An aspartate on an exposed loop marks one edge of a largely helical site on VapC ribonuclease Mb0625 from Mycobacterium bovis, the target of this 74-residue minibinder. Nothing here is measured in a lab: the structures are computed, and each effect is judged by how a prediction model rates the interface.

Target sequence: MIVDTSAIIAILRDEDDAAAYADALANADVRRLSAASYLECGIVLDSQRDPVISRALDELIEEAEFVVEPVTERQARLARAAYADFGRGSGHPAGLNFGDCLSYALAIDRREPLLWKGNDFGHTGVQRALDRR

Starting binder, the first lead: MNLTIKDVVKIAKELHEEIVKNGYSIEEADKLYKELYEKLKKEAAGQKNSLAVLVIAQLAAKKYRKIYIELLEQ

A model of the two together, with the target as the first chain:
Amino acid sequence: MIVDTSAIIAILRDEDDAAAYADALANADVRRLSAASYLECGIVLDSQRDPVISRALDELIEEAEFVVEPVTERQARLARAAYADFGRGSGHPAGLNFGDCLSYALAIDRREPLLWKGNDFGHTGVQRALDRR
Amino acid sequence: MNLTIKDVVKIAKELHEEIVKNGYSIEEADKLYKELYEKLKKEAAGQKNSLAVLVIAQLAAKKYRKIYIELLEQ
Repeated sequence: MIVDTSAIIAILRDEDDAAAYADALANADVRRLSAASYLECGIVLDSQRDPVISRALDELIEEAEFVVEPVTERQARLARAAYADFGRGSGHPAGLNFGDCLSYALAIDRREPLLWKGNDFGHTGVQRALDRR
Repeated sequence: MNLTIKDVVKIAKELHEEIVKNGYSIEEADKLYKELYEKLKKEAAGQKNSLAVLVIAQLAAKKYRKIYIELLEQ
């Protein structure tokens, strides 16, 4: 299972609908996170200037045994194609940003479902982890 | 008072060690992990990052259950 930044932030901030993402994490056989998504999580959470949440990010990654995947050239090529098709300014309703495209690319490269919060990726045809049964 | 991810890891490991030491059945071990999870859920209620703490509690229980079953099957 590939985990997008949006799901991790929802869990660490205890957002209203985050229990479903937490359950999906706990039930996955493997949790993969793009190194780019790890950096984005850090930038977003560290901007709060709250050492408890910043530490919780690293403890979650370590203790849930997330596999932090490097961004490969193949993933960069997939992400570039995804931005052309679904990116912000493409006219596509998905409106993917830079980080979204890299989470998408990792999911396509690994052929694994993606866990995310929100509506963006739903328009891309990527396999959705939350609705897997 | 905030229950941390590291606290949960330590607590789950200690329970696993007690289960191994006492030679509990799988059914008894499952009951003990369920009771631990419910206790941790109650302790974490209302704190910051409570969902992250509970994810770790679930994963630790699954990890140690698998280890214990493999130990008993040797």

Mutations always refer to the binder, and each mutant is built on the current lead.

## Mutant 1

N2K+I11E+A44S+Y64F changes four residues with no steady target contact. If this set is engineered in, the target is predicted to find the binder a far looser partner, and the lead stays. Binder K2 only grazes target V52, while binder N49 and S50 lose their backbone hydrogen bonds to target D14. The mutated residues' own contacts do not explain so large a drop.

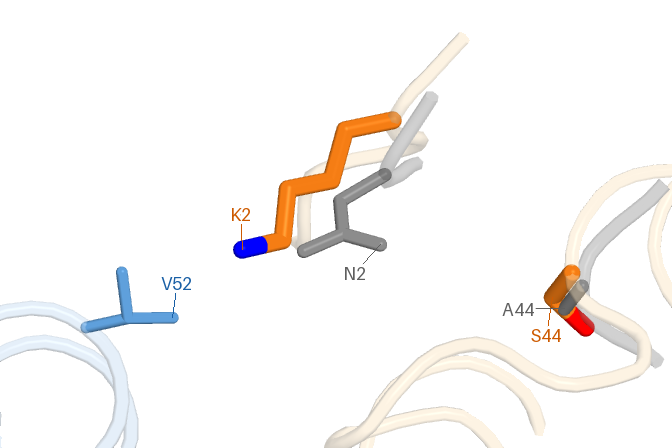
N2K and A44S with target V52, showing old side chains in gray, new ones in orange and target residues in blue. In every panel, a dashed line is a polar contact in that particular model; some don't hold up in repeat predictions, and the text doesn't count them.

## Mutant 2

V9Y+Q58H+K62N+K63N replaces residues that respectively rest on target E63, rest on A26, hydrogen-bond to A26 and N27, and brush E65. Against the current lead, it is predicted to be a far poorer binder and is dropped. The model cannot place it reliably. Tyrosine may be too bulky for position 9, but no mutation is isolated.

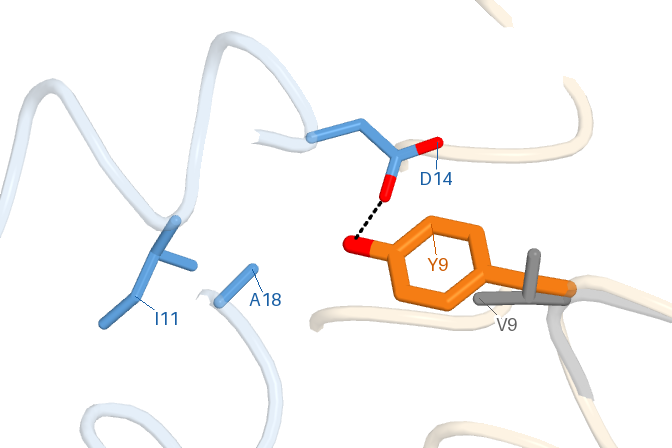
V9Y with target I11, D14 and A18, the old binder laid onto the new pose.

## Mutant 3

In I11R+V55L+I56M+Q58K, binder I11 has no steady contact, V55 meets target A22, I56 meets target L60, E63 and A64, and Q58 meets target A26. The modelled interface rates slightly worse than that of the current lead, which stays. The leucine adds target L25 and A26, and the lysine pairs with target D23. However, the methionine misses target L60, and hydrogen bonds to target D14 and N27 disappear, perhaps outweighing the gains.

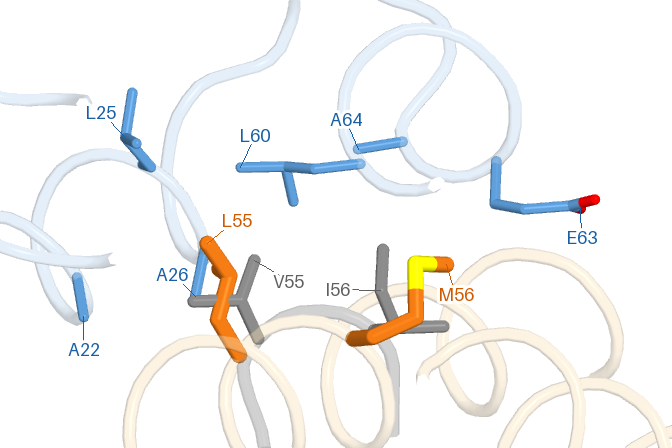
V55L and I56M with target A22, L25, A26, L60, E63 and A64.

## Mutant 4

I5V+I56M alters two isoleucines that both touch target L60 and E63, the first also reaching E59 and the second A64. With this pair built in, the target is expected to find a looser partner, so the lead is unchanged. Binder V5 gains a backbone hydrogen bond to target E59, but neither new residue reaches target L60, and three hydrogen bonds to target D14 go. Reduced hydrophobic packing may contribute.

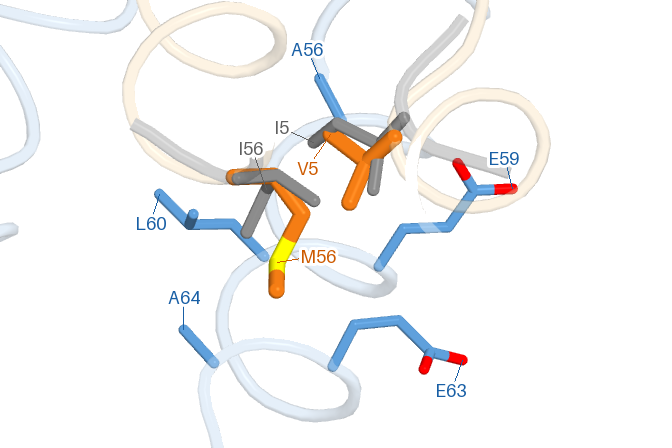
I5V and I56M with target A56, E59, L60, E63 and A64.

## Mutant 5

I5V+I56M+L59I+K62N repeats that pair and also changes binder L59, which lies against target A26, R31 and A64, and binder K62, which hydrogen-bonds to target N27 and the backbone of A26. Against the current lead, this is predicted to make a better binder, and all four mutations carry forward.

Binder I59 and N62 keep their predecessors' partners, and hydrogen bonds to target D14 are again lost. Comparison with mutant 4 credits L59I and K62N jointly. Branched isoleucine may fit more snugly, and asparagine may make the same bonds while giving up less flexibility than lysine.

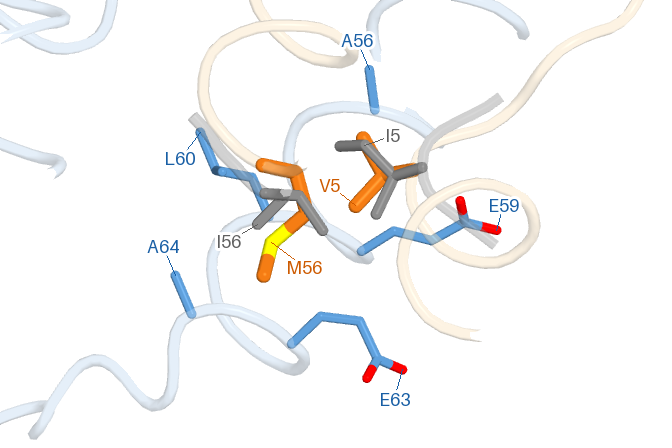
I5V and I56M with target A56, E59, L60, E63 and A64.

## Mutant 6

V5I+N62K reverts the valine on target E59 and E63 and the asparagine bonded to target A26 and N27. The computed interface is worse than the current lead's, and neither reversion is kept. Isoleucine adds target A56 and L60, while lysine keeps the bond to target N27 but loses the one to the A26 backbone. That loss is a plausible cause, though the two mutations are not separated.

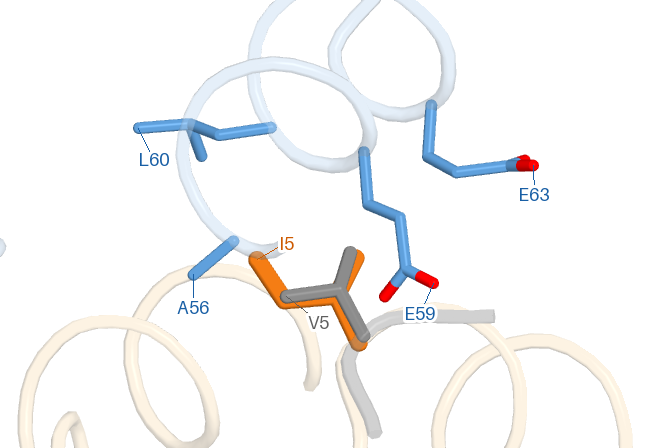
V5I with target A56, E59, L60 and E63.

## Mutant 7

V5K+V9H+S50D+I59L replaces both valines on target E63, a serine skimming target D14, and the isoleucine on target A26, R31 and A64. Given these mutations, the target is predicted to find a far looser partner, and the lead holds. No dependable binding arrangement emerges, so contacts offer no explanation. Repulsion between the new aspartate and target D14 is one possibility, and polar groups at packed helix 1 positions are another.

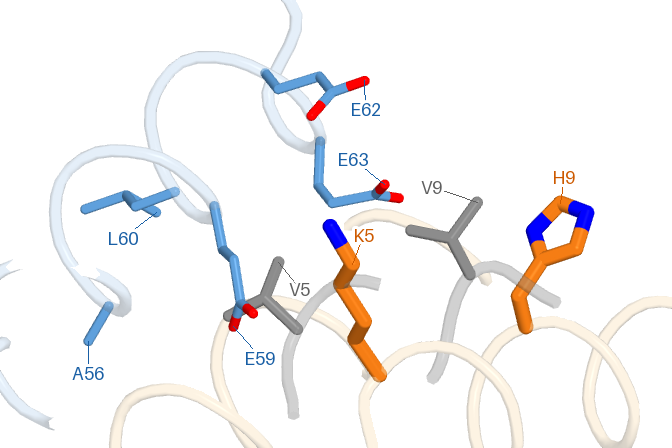
V5K and V9H with target A56, E59, L60, E62 and E63.

## Mutant 8

M1G+V5I+V55L+N62K combines the reversions of mutant 6 with changes to binder M1, which has no steady contact, and V55, which touches target A22. Predicted binding is about unchanged against the current lead, which is retained. The leucine spreads across target I11, A22, L25 and A26. M1G and V55L together offset the reversions, more plausibly through this extra packing, since the glycine makes no lasting contact.

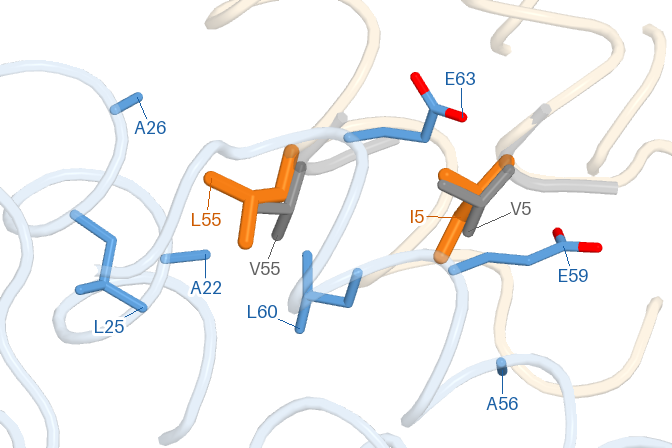
V5I and V55L with target A22, L25, A26, A56, E59, L60 and E63.

## Mutant 9

S50V+V55L+Q58K+N62K changes residues that respectively skim target D14, touch A22, touch A26, and bond to A26 and N27. Its modelled interface is probably worse than the current lead's, and it is set aside. The leucine again packs widely, and the lysines form salt bridges with target D23 and D29. Position 62 loses its bond to target A26, however, and binder K6 loses its salt bridge with target E62, which may cancel those gains.

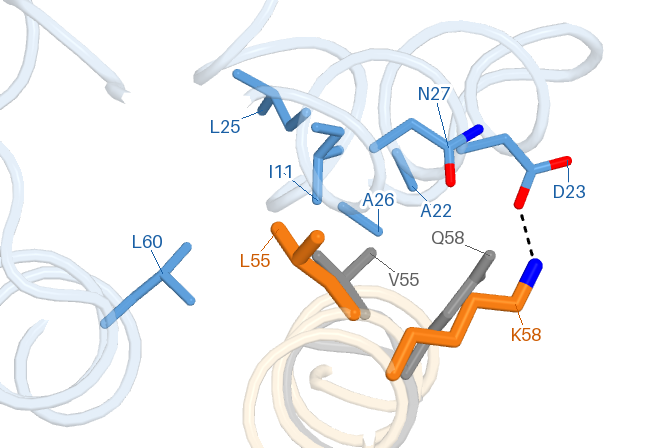
V55L and Q58K with target I11, A22, D23, L25, A26, N27 and L60.

## Mutant 10

A52V+I59A enlarges an alanine lightly touching target I11, L12, A56 and L60, and shrinks the isoleucine on target A26, R31 and A64. If both are introduced, the target is expected to find a far looser partner, so the lead stands. The model settles on no trustworthy placement. Valine could crowd a close approach and alanine could leave a cavity, but either explanation is conjecture.

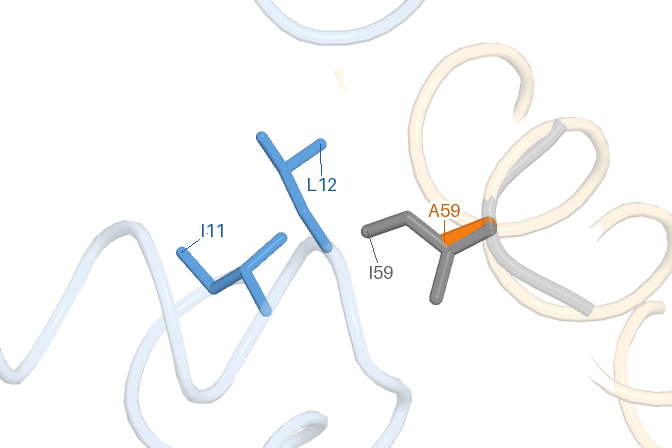
I59A with target I11 and L12, the old binder laid onto the new pose.

## Mutant 11

In K48R+S50K+L51M+Q58E, the old lysine pairs with target D50 and touches I53, and the serine skims target D14. The leucine covers target I11, D14, A18 and A22, and the glutamine rests on target A26. Against the current lead, the set is predicted to give a slightly better binder, and it becomes the lead.

Binder R48 keeps the salt bridge and touches target V52, binder K50 pairs with target D14, and binder M51 retains all but target A22. Binder V55 also gains target L60. Positive charges facing the two loop aspartates may explain the gain, despite binder E58 sitting near the like-charged target D23.

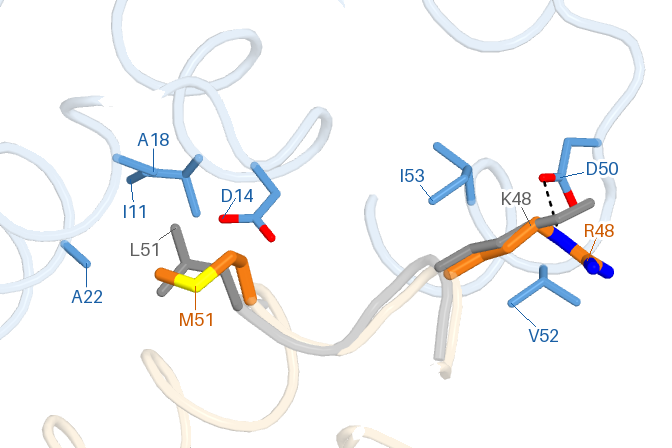
L51M and K48R with target I11, D14, A18, A22, D50, V52 and I53.

## Mutant 12

V5I+Y33F+R48K+E58Q changes the valine on target E59 and E63, a tyrosine without steady contact, the arginine on target D50 and V52, and the glutamate near target D23. The computed interface is probably worse than that of the current lead, which remains. Glutamine now hydrogen-bonds to target D23 and isoleucine packs more widely. Against that, position 5 loses its backbone bond to target E59 and position 48 keeps only its salt bridge, losses that may matter more.

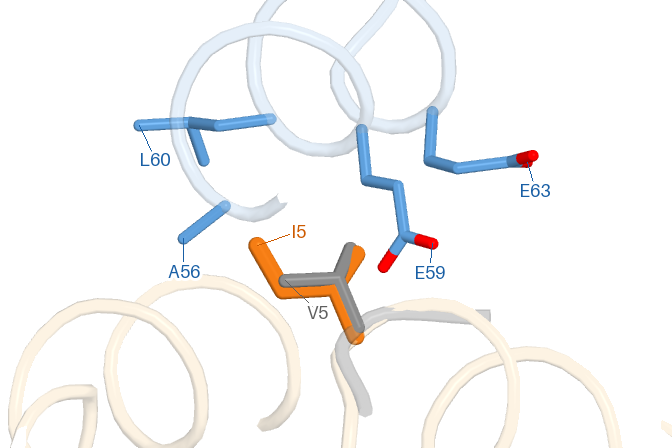
V5I with target A56, E59, L60 and E63.

## Mutant 13

N2I+V9A replaces an asparagine with no steady contact and a valine resting on target E63. With both engineered in, the target is predicted to find a slightly tighter partner, and both carry forward. Binder I2 meets target V52, binder A9 still touches target E63, and binder I59 gains target L25. The added hydrophobic contact may be responsible, and the gain comes even though binder K6 loses its salt bridges to target E62 and E63.

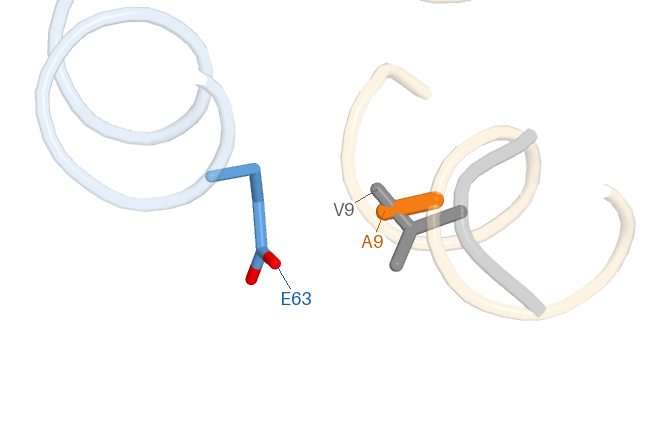
V9A with target E63.

## Mutant 14

M51R+V55L+E58Q+N62K changes the methionine on target I11, D14 and A18, the valine on target A22, L25 and L60, the glutamate near target D23, and the asparagine bonded to target A26 and N27. Against the current lead, it is predicted to be a poorer binder and is not kept. Arginine pairs with target D14, leucine adds target I11 and glutamine bonds to target D23. Position 62 again loses its bond to target A26, and binder I59 loses target L25, which together may outweigh the new contacts.

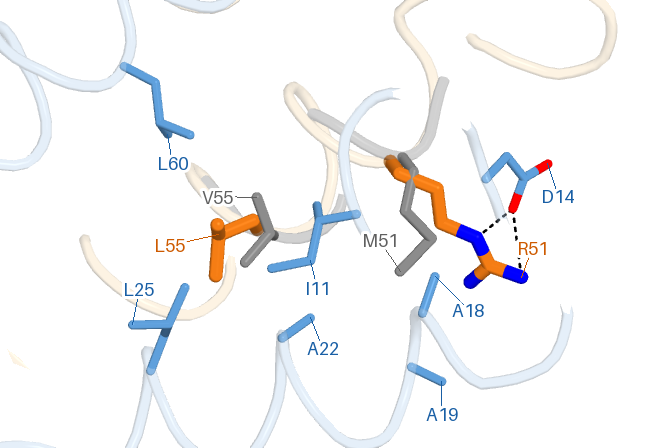
M51R and V55L with target I11, D14, A18, A19, A22, L25 and L60.

## The final design

The best design is mutant 13, predicted to bind far better than the start and modelled with a confident interface. It carries N2I+I5V+V9A+K48R+S50K+L51M+I56M+Q58E+L59I+K62N.

Final sequence: MILTVKDVAKIAKELHEEIVKNGYSIEEADKLYKELYEKLKKEAAGQRNKMAVLVMAEIAANKYRKIYIELLEQ

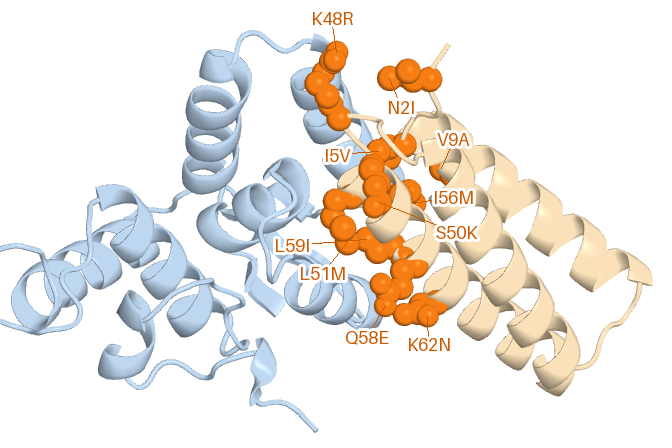
The final complex, with the target in pale blue, the binder in pale orange and side chains that differ from the start as orange spheres.

## What this target wants

The predictions favor a hydrophobic face on binder helix 3, where M51, V55, M56 and I59 cover target I11, A18, A22, L25, A26, L60 and A64. Beside it they favor binder N62, hydrogen-bonded to target N27 and the A26 backbone; no mutant restoring lysine there improves on its lead. Near the binder's N-terminus, they favor a hydrophobic residue at 2 against target V52, and small nonpolar residues at 5 and 9 against the target helix bearing E59 and E63. Around the rim, positive binder residues at 48, 63 and 66 pair with target D50, E65 and D29.

Most mutations are tested in groups, so the cautions are tentative. The predictions disfavor sets with bulky or polar residues at binder positions 5 and 9, an acid at 50 facing target D14, or a larger 52 combined with a smaller 59. Extra salt bridges do not assure better predicted binding, and positions without target contacts are not automatically safe to change.